A tyrosine at the edge of a target loop lies against neighboring arginines on the binder's second helix, offering both an aromatic face and a hydroxyl group. It belongs to an (S)-ureidoglycine aminohydrolase cupin domain-containing protein, paired here with a 94-residue minibinder. All structures and binding effects described here are computed predictions rather than laboratory measurements.

Target sequence: MNRHWTNGIAAFSATLMCVALSPVAAHAQAEVIKPIKITKPEINGSIFQRKGAVHEKKDGNATTDVVTFTSKDGGYQTGLYQSGPLHEVTKDYPYNEFLYFISGGVTLTSTDGSVMIVHAGEGVTIPRGWSGTYDTKGYTKLYVTYNPDDVKK

Starting binder: DRIRADLERIAALLDRYLALAPGLTEAERRQKRRFFEQFARVYAEQPEAFAGPVEEARGVPLTLEALGRFFDRLRDRLARVTGANLSGVSFTAR

Computed backbone of the complex, before any changes:
């Protein structure tokens, strides 16, 4: 099966509640919200071997997406993504995305012809609605995405 | 269980759609997978709200057109159930 759904689907189910211990004590055993770390080895690439990573190959380009966190309402995600070389014409970028390039980079050309080059060690925000071209010789990025239009109010 | 089997079936339909759909950018493919993640979370909480689409999924032809229409209908149901504005998520628009 090459189907992957993110582990985020299961992330917010109550962990086996210790609810039967005693009414009051069981409620104290409810899931504790904790920070989620991306370690240096993970940032350096080990994360792409994780179970749950989404591997795709389209038009000869292999990409891997690893979602590291999804908010309960689904509108906020963090993760790591890698891609080989590609040139894409984008119309109406579908979400707000902050990208930090761990390796490689991107050349973004907006529809008015303006050009931005983003190198490894640099970050960029692509706002929802951006149109232009996305050119790269390959990259690994750390990302944050936010799309309030996809969340329940 | 039944919810997991339903989700696996519909996820496989999405994989097939993404393999067939021409011209999607990486960001657009990610958007559609995020839509599925949102559907999956809401379906697990309110399975009865999606009884029609989930039954329909059992017989969707594996063509780009049929899969696109199915996912647009699923998106419309999710939007009604959640109140979310999902009009930017399209499986049949150009």
């Amino acid at each position: 099966m090459n189907r992957h759904w993110t582990n985020g689907i299961a992330a917010f189910s109550a962990t086996l509640m210790c609810v039967a211990l005693s009414p009051v004590a069981a409620h104290a055993q409810a899931e504790v919200i904790k920070p989620i770390k991306i370690t240096k080895p993970e940032i350096n690439g080990s994360i792409f071997q994780r179970k749950g990573a989404v591997h795709e190959k389209k038009d000869g380009n292999a990409t891997t997406d690893v979602v590291t966190f999804t908010s309960k309402d689904g509108g906020y995600q963090t993760g790591l993504y890698q891609s080989g070389p590609l040139h894409e014409v984008t119309k109406d970028y579908p979400y707000n995305e902050f990208l930090y390039f761990i390796s490689g980079g991107v050349t973004l050309t907006s529809t008015d012809g303006s050009v931005m080059i983003v190198h490894a060690g640099e970050g960029v925000t692509i706002p929802r609605g951006w149109s232009g071209t996305y050119d790269t010789k390959g990259y690994t990025k750390l990302y944050v995405t936010y799309n309030p239009d996809d969340v329940k109010k | 269980d039944r919810i997991r089997a339903d989700l696996e079936r519909i996820a496989a339909l999405l994989d097939r759609y993404l393999a067939l759909a021409p011209g999607l950018t990486e960001a657009e493919r990610r958007q559609k997978r995020r839509f599925f993640e949102q559907f999956a979370r809401v379906y697990a909480e309110q399975p009865e709200a999606f009884a029609g689409p989930v039954e329909e999924a059992r017989g969707v032809p594996l063509t780009l057109e049929a899969l696109g229409r199915f996912f647009d209908r699923l998106r419309d149901r999710l939007a009604r159930v959640t109140g979310a504005n999902l009009s930017g998520v399209s499986f049949t628009a150009r």

That tyrosine is the target's Tyr95, and the arginines are the binder's Arg30 and Arg34. Each step below mutates the binder and compares it with the baseline, the best design up to that point.

## Step 1: Positions 28 and 34

When tyrosines are introduced in place of Glu28 and Arg34, both on helix 2, the complex is predicted to be weaker. Arg34 hydrogen-bonds to the target's Gln77 and Thr145 and lies against Tyr95, while Glu28 only grazes the target. The variant docks differently, with Tyr34 against the target's Lys51 and Gly52, and Tyr28 reaching its Ile9, Val54 and Asp65. Losing the arginine's network is a plausible cause, though either mutation could contribute. Neither is kept.

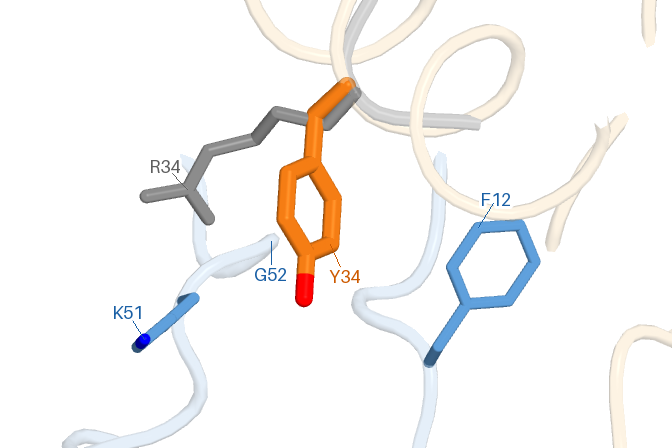
Tyrosine (orange) in place of Arg34 (gray), near target Phe12, Lys51 and Gly52 (blue), with the old binder laid onto the new pose. Throughout, dashed lines are the polar contacts of just the one model drawn; only those that persist from model to model count as bonds in the text.

## Step 2: Positions 21 and 34

The complex formed with tryptophan in place of Ala21 and glutamine in place of Arg34 is predicted to be far looser than the baseline. No reliable pose emerges. Ala21, in the loop before helix 2, normally hydrogen-bonds through its backbone to the target's Lys58. Tryptophan might disturb that loop, and glutamine lacks arginine's reach and charge, but the effects cannot be separated.

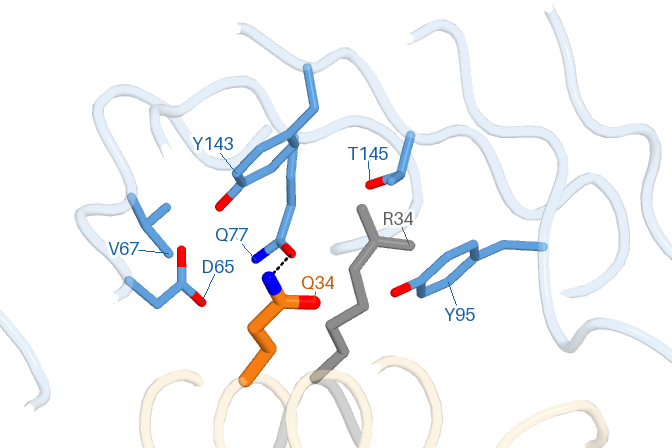
Glutamine in place of Arg34, with target Gln77, Tyr95, Tyr143 and Thr145.

## Step 3: Position 88

For serine in place of Gly88, the predicted outcome is a binder on par with the baseline. In the binder's tail, a glancing contact with the target's Arg128 becomes a hydrogen bond. Helix 2 gains contacts too, but Arg30 stops resting on the target's Tyr95. The new bonds bring no evident net benefit, so the starting design stays.

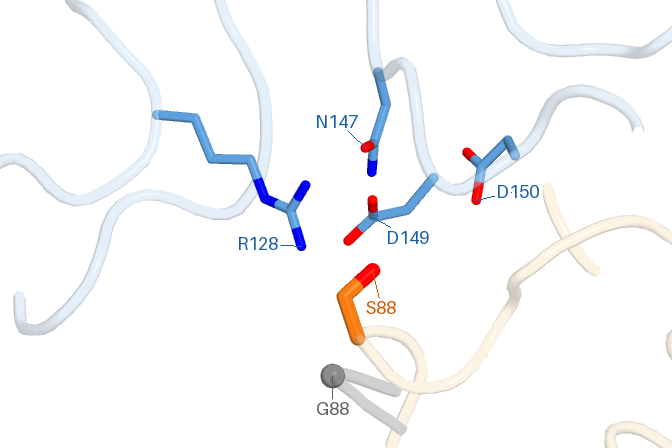
Serine in place of Gly88, with target Arg128, Asn147, Asp149 and Asp150.

## Step 4: Positions 25 and 38

With serine in place of Thr25 and lysine in place of Gln38, the modelled complex is about as tight as before. The smaller serine, just ahead of helix 2, gives up most of the packing against the target's Glu88. Lysine preserves glutamine's hydrogen bond to the backbone of target Asp150. As the pose shifts, binder Glu26 trades a hydrogen bond to target Tyr81 for a salt bridge to Lys141, perhaps an even exchange. The baseline stands.

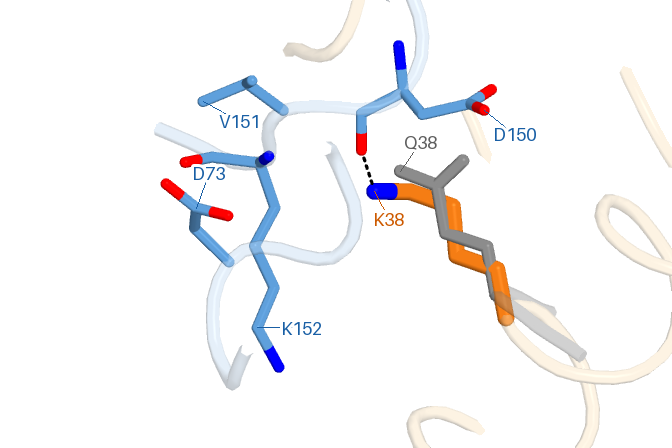
Lysine in place of Gln38, with target Asp73, Asp150, Val151 and Lys152.

## Step 5: Positions 27 and 33

A binder bearing arginine in place of Ala27 and proline in place of Arg33 is expected to form a far looser complex. It finds no convincing placement, and both discarded mutations are suspects. Ala27 nestles against the target's Tyr93 and Pro94, where arginine may not fit. Proline removes Arg33's salt bridge to target Glu56 and tends to break helices.

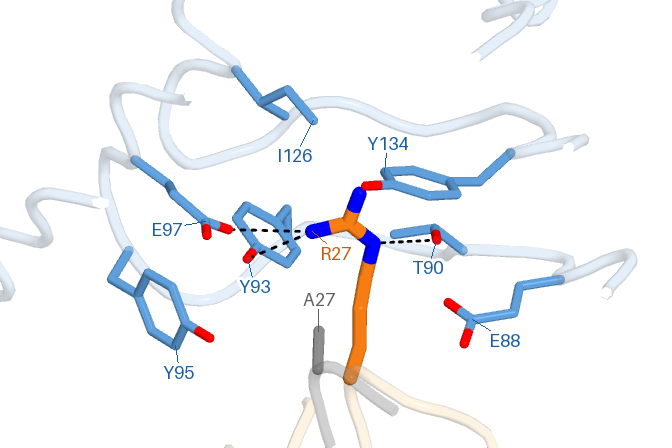
Arginine in place of Ala27, with target Glu88, Tyr93, Tyr95 and Glu97.

## Step 6: Positions 8 and 37

The prediction for arginine in place of Glu8 and aspartate in place of Glu37 is a binder level with the baseline. Position 8, on helix 1, has no lasting target contact either way. The shorter aspartate on helix 2 loses the hydrogen bond to target Gln77, and binder Ala21 releases target Lys58 as the pose shifts. Those bonds appear dispensable here, but the mutations are not adopted.

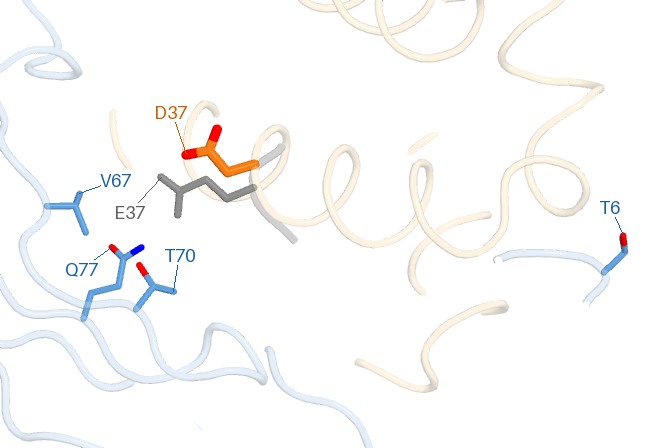
Aspartate in place of Glu37, with target Thr6, Val67, Thr70 and Gln77.

## Step 7: Positions 30 and 89

When tryptophan goes in place of Arg30 and histidine in place of Val89, the complex is predicted to be much weaker. Arg30 forms salt bridges with the target's Asp65 and Glu97 while lying against Tyr81 and Tyr95. A bulky, neutral ring cannot replace that charge pairing, and the variant has no dependable pose. Val89 in the tail only brushes target Asp150, so losing the arginine is the likelier cause, although it is not tested alone.

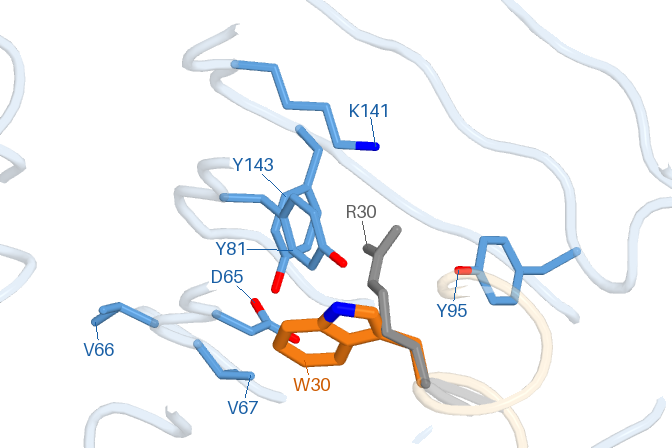
Tryptophan in place of Arg30, laid onto the earlier pose, with target Asp65, Tyr81, Tyr95 and Lys141.

## Step 8: Position 33

The complex with serine in place of Arg33 is computed to be far looser than the baseline. This single mutation leaves the binder without a well-defined docking position. Arginine lies against the target's Val54 and pairs with Glu56, and serine is presumably too short, as well as uncharged, to do that job. Arg33 stays.

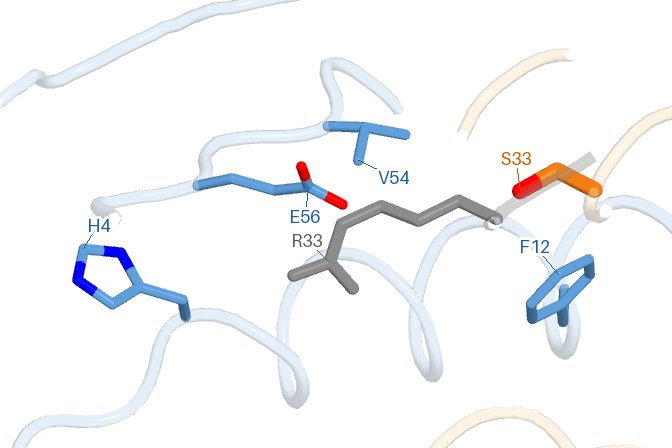
Serine in place of Arg33, with target His4, Phe12, Val54 and Glu56.

## Step 9: Positions 26 and 29

For valine in place of Glu26 and aspartate in place of Arg29, the predicted outcome is a far looser binder. At the start of helix 2, Glu26 hydrogen-bonds to the target's Asn61, Tyr81, Ser83 and Tyr139, which valine's side chain cannot do. Arg29 pairs with target Glu56, so aspartate could turn attraction into repulsion. With no trustworthy pose, both explanations remain inferences, and the pair is dropped.

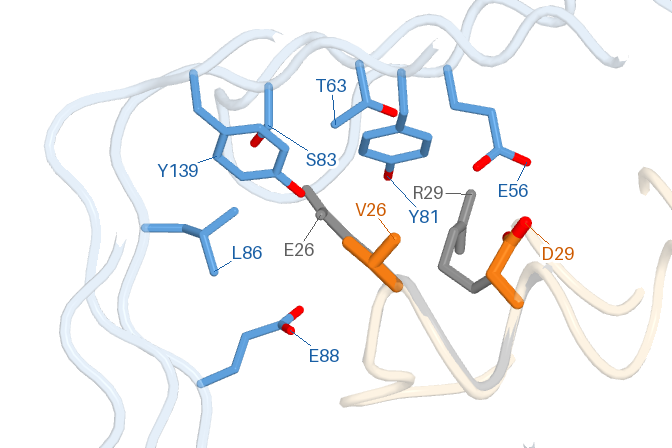
Valine in place of Glu26 and aspartate in place of Arg29, laid onto the earlier pose, with target Glu56, Tyr81, Ser83 and Tyr139.

## Step 10: Positions 63 and 86

With aspartate in place of Thr63 and phenylalanine in place of Leu86, the complex is predicted to be tighter. Loop position 63 makes no persistent target contact, and Phe86 in the tail rests on target Asp150 as leucine did. The pose shifts, bringing binder Gln38 to the target's Asp73 backbone and Gly74, while Arg30 loses its packing on target Tyr95. The contacts at the mutated positions do not explain the gain. Both mutations enter the baseline.

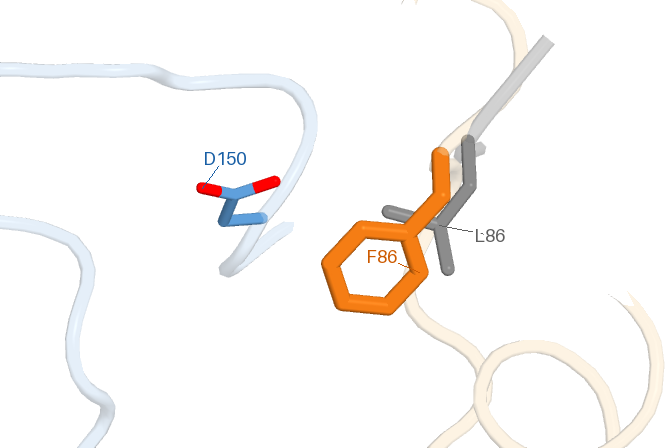
Phenylalanine in place of Leu86, with target Asp150.

## Step 11: Positions 44 and 84

A binder bearing glutamines in place of Ala44 and Ala84 is expected to bind about as well as the new baseline. Gln44 on helix 2 reaches target Met17, and Gln84 in the tail hydrogen-bonds to the backbones of target Asp73 and Asp150. However, binder Asn85 loses its backbone bond to target Asp149, and Gln38 leaves target Gly74. Gains and losses may cancel, and both alanines remain.

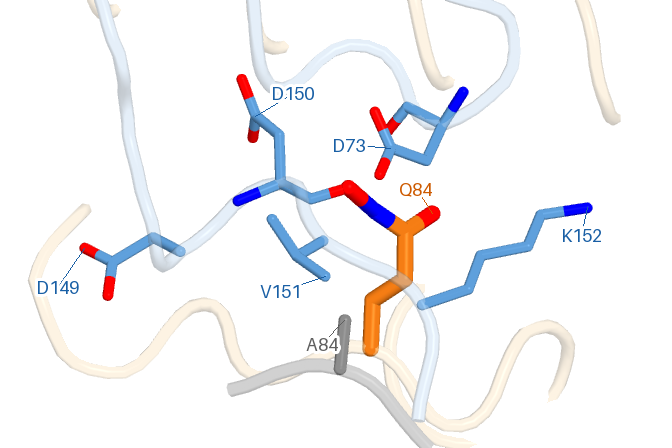
Glutamine in place of Ala84, with target Asp73, Asp149, Asp150 and Val151.

## Step 12: Positions 26 and 88

The prediction for histidine in place of Glu26 and serine in place of Gly88 is a tighter binder. Glu26 sits close to the target's Glu88, a like charge. Histidine gives up the hydrogen bonds to target Asn61, Tyr81 and Ser83, but bonds to Glu88 and fits against Tyr81 and Tyr134, plausibly relieving repulsion.

In the tail, Ser88 and Ser87 hydrogen-bond to target Asp149, and Thr82 meets target Lys152 and Lys153. Serine alone makes little difference in step 3, which points toward histidine, but its partner and the baseline differ here. Both mutations are carried forward.

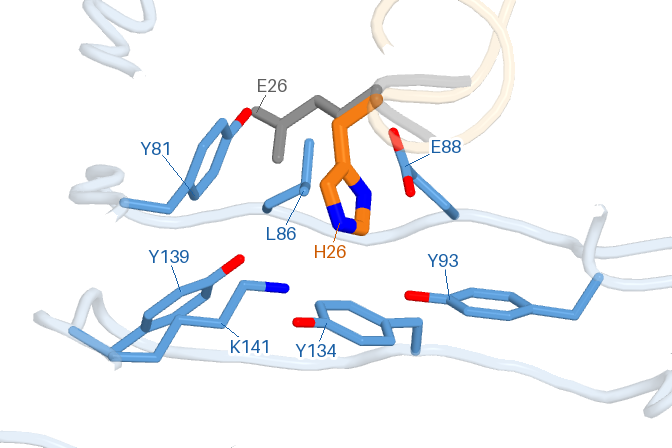
Histidine in place of Glu26, with target Tyr81, Glu88, Tyr134 and Lys141.

## Step 13: Position 36

When leucine is introduced in place of Phe36, predicted binding is essentially unchanged. This helix 2 position touches target Trp5 in the starting design, but by now neither side chain makes a steady contact, which may explain the tolerance. Binder Thr82 loses its backbone bond to target Lys153 at no apparent cost. Phenylalanine stays.

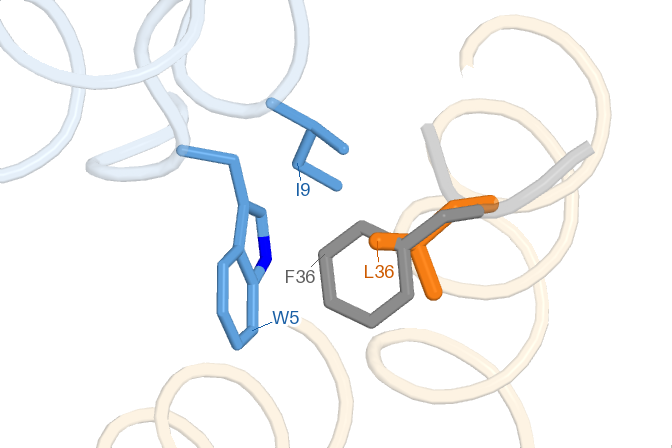
Leucine in place of Phe36, with target Trp5 and Ile9.

## Step 14: Position 27

The complex with glycine in place of Ala27 is predicted to be far looser than the baseline. Without alanine's methyl group, the packing against target Tyr93 and Pro94 largely disappears. Binder His26 also loses target Tyr134, and Arg34 slips off target Tyr95. The methyl probably helps seat the helix, and glycine's flexibility may destabilize it further. Alanine is retained.

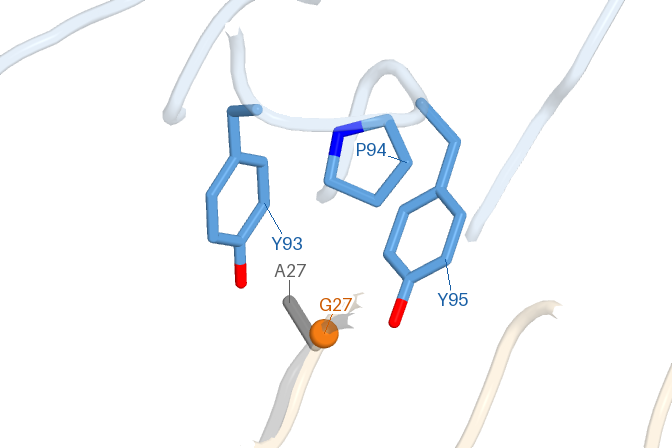
Glycine in place of Ala27, with target Tyr93, Pro94 and Tyr95.

## Step 15: Position 38

For arginine in place of Gln38, the computed outcome is a tighter binder. Glutamine touches target Gly74 and bonds to the backbone of Asp150, whereas arginine bridges the backbones of Asp73 and Asp150. The tail adjusts: Gly83 takes over from Thr82 in bonding to target Lys153, Ala84 meets target Val151, and Phe86 gains a backbone bond to target Asp149. Lysine brings no gain in step 4, albeit in another context, so arginine's forked, hydrogen-donating tip may matter more than charge alone. Arg38 joins the baseline.

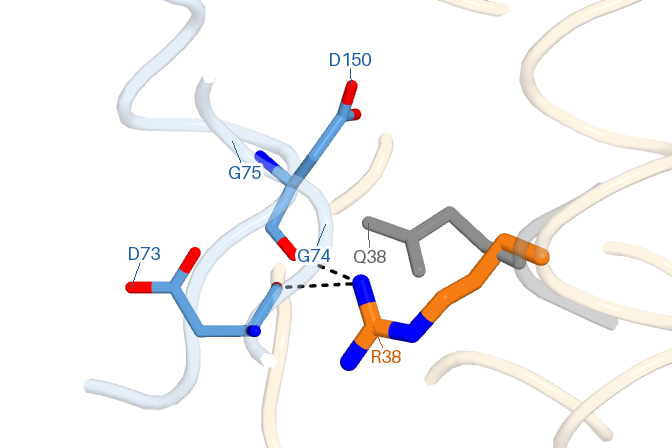
Arginine in place of Gln38, with target Asp73, Gly74, Gly75 and Asp150.

## Step 16: Positions 33 and 88

With asparagine in place of Arg33 and isoleucine in place of Ser88, the modelled complex is weaker. Asparagine hydrogen-bonds to target Glu56 but forfeits the salt bridge and the contact with Val54. Isoleucine leans on target Arg128 and Asp149 without serine's hydrogen bonds. Either loss could outweigh the gains elsewhere, including a salt bridge from binder Arg34 to target Asp65. Neither mutation is kept.

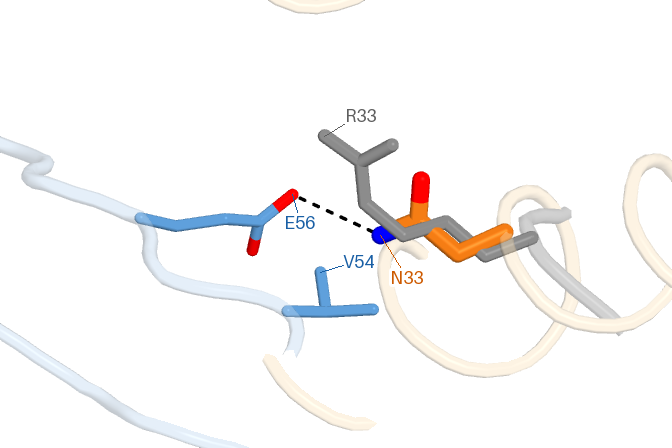
Asparagine in place of Arg33, with target Val54 and Glu56.

## Step 17: Positions 18 and 26

A binder bearing phenylalanines in place of Leu18 and His26 is predicted to form a far looser complex. Position 18, on helix 1, loses its backbone bond to target Lys58. In a shifted pose, Phe26 leaves the target's Tyr81 and Tyr134 for a patch including Asn61, Thr63 and Leu86. Its ring cannot reproduce histidine's side-chain hydrogen bonds to target Glu88 and Lys141. Polarity therefore seems useful here, though the helix 1 mutation may share the blame. Both are set aside.

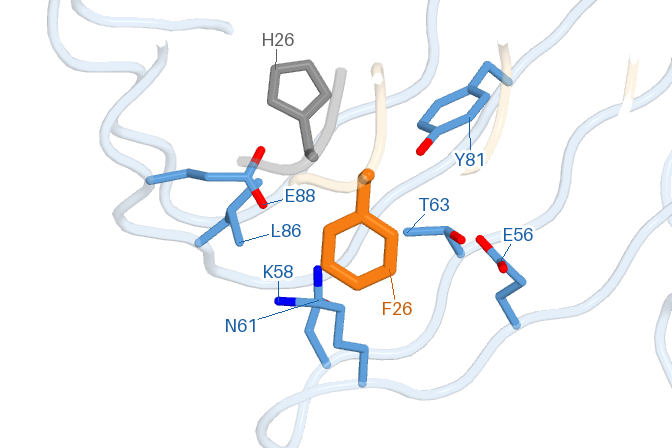
Phenylalanine in place of His26, with target Lys58, Asn61, Tyr81, Leu86 and Glu88.

## What the predictions favor

The best design is the one from step 15, predicted to bind far better than the start. It carries His26, Arg38, Asp63, Phe86 and Ser88.

Final binder: DRIRADLERIAALLDRYLALAPGLTHAERRQKRRFFERFARVYAEQPEAFAGPVEEARGVPLDLEALGRFFDRLRDRLARVTGANFSSVSFTAR

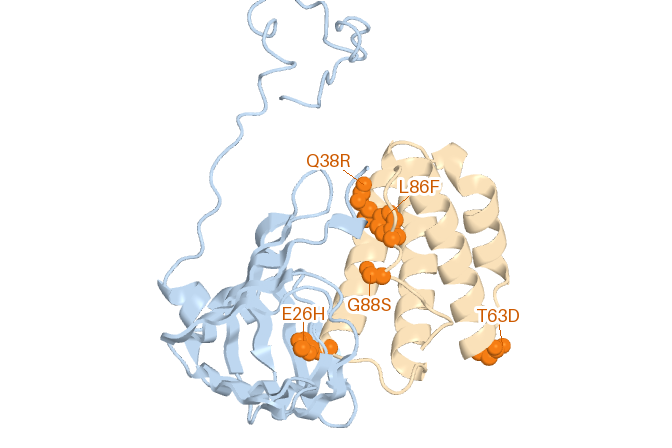
The final complex, with the target pale blue, the binder pale orange and the side chains that differ from the start as orange spheres.

The predictions favor an arginine-rich helix facing this target's acids and tyrosines. Binder Arg29 and Arg33 pair with target Glu56, Arg30 with target Asp65 and Glu97, and Arg34 bonds to target Gln77 and Thr145. Arg38 links separate stretches of target backbone. Single mutations support arginine at 33 and 38, while the case at 29, 30 and 34 rests on paired changes.

At the start of that helix, the models prefer a polar ring, histidine, at 26 and a compact alanine at 27. The binder's tail runs along the target's Asp149 to Lys153, largely through backbone hydrogen bonds. Phenylalanine at 86 and serine at 88 suit it, although each improves the prediction only in a pair.

The changes to avoid, on these predictions, are shortening or neutralizing the central arginines, putting proline in the helix, removing the methyl at 27 and, less certainly, crowding 27 or making 26 purely hydrophobic. Extra contacts at the edges do not by themselves promise tighter predicted binding.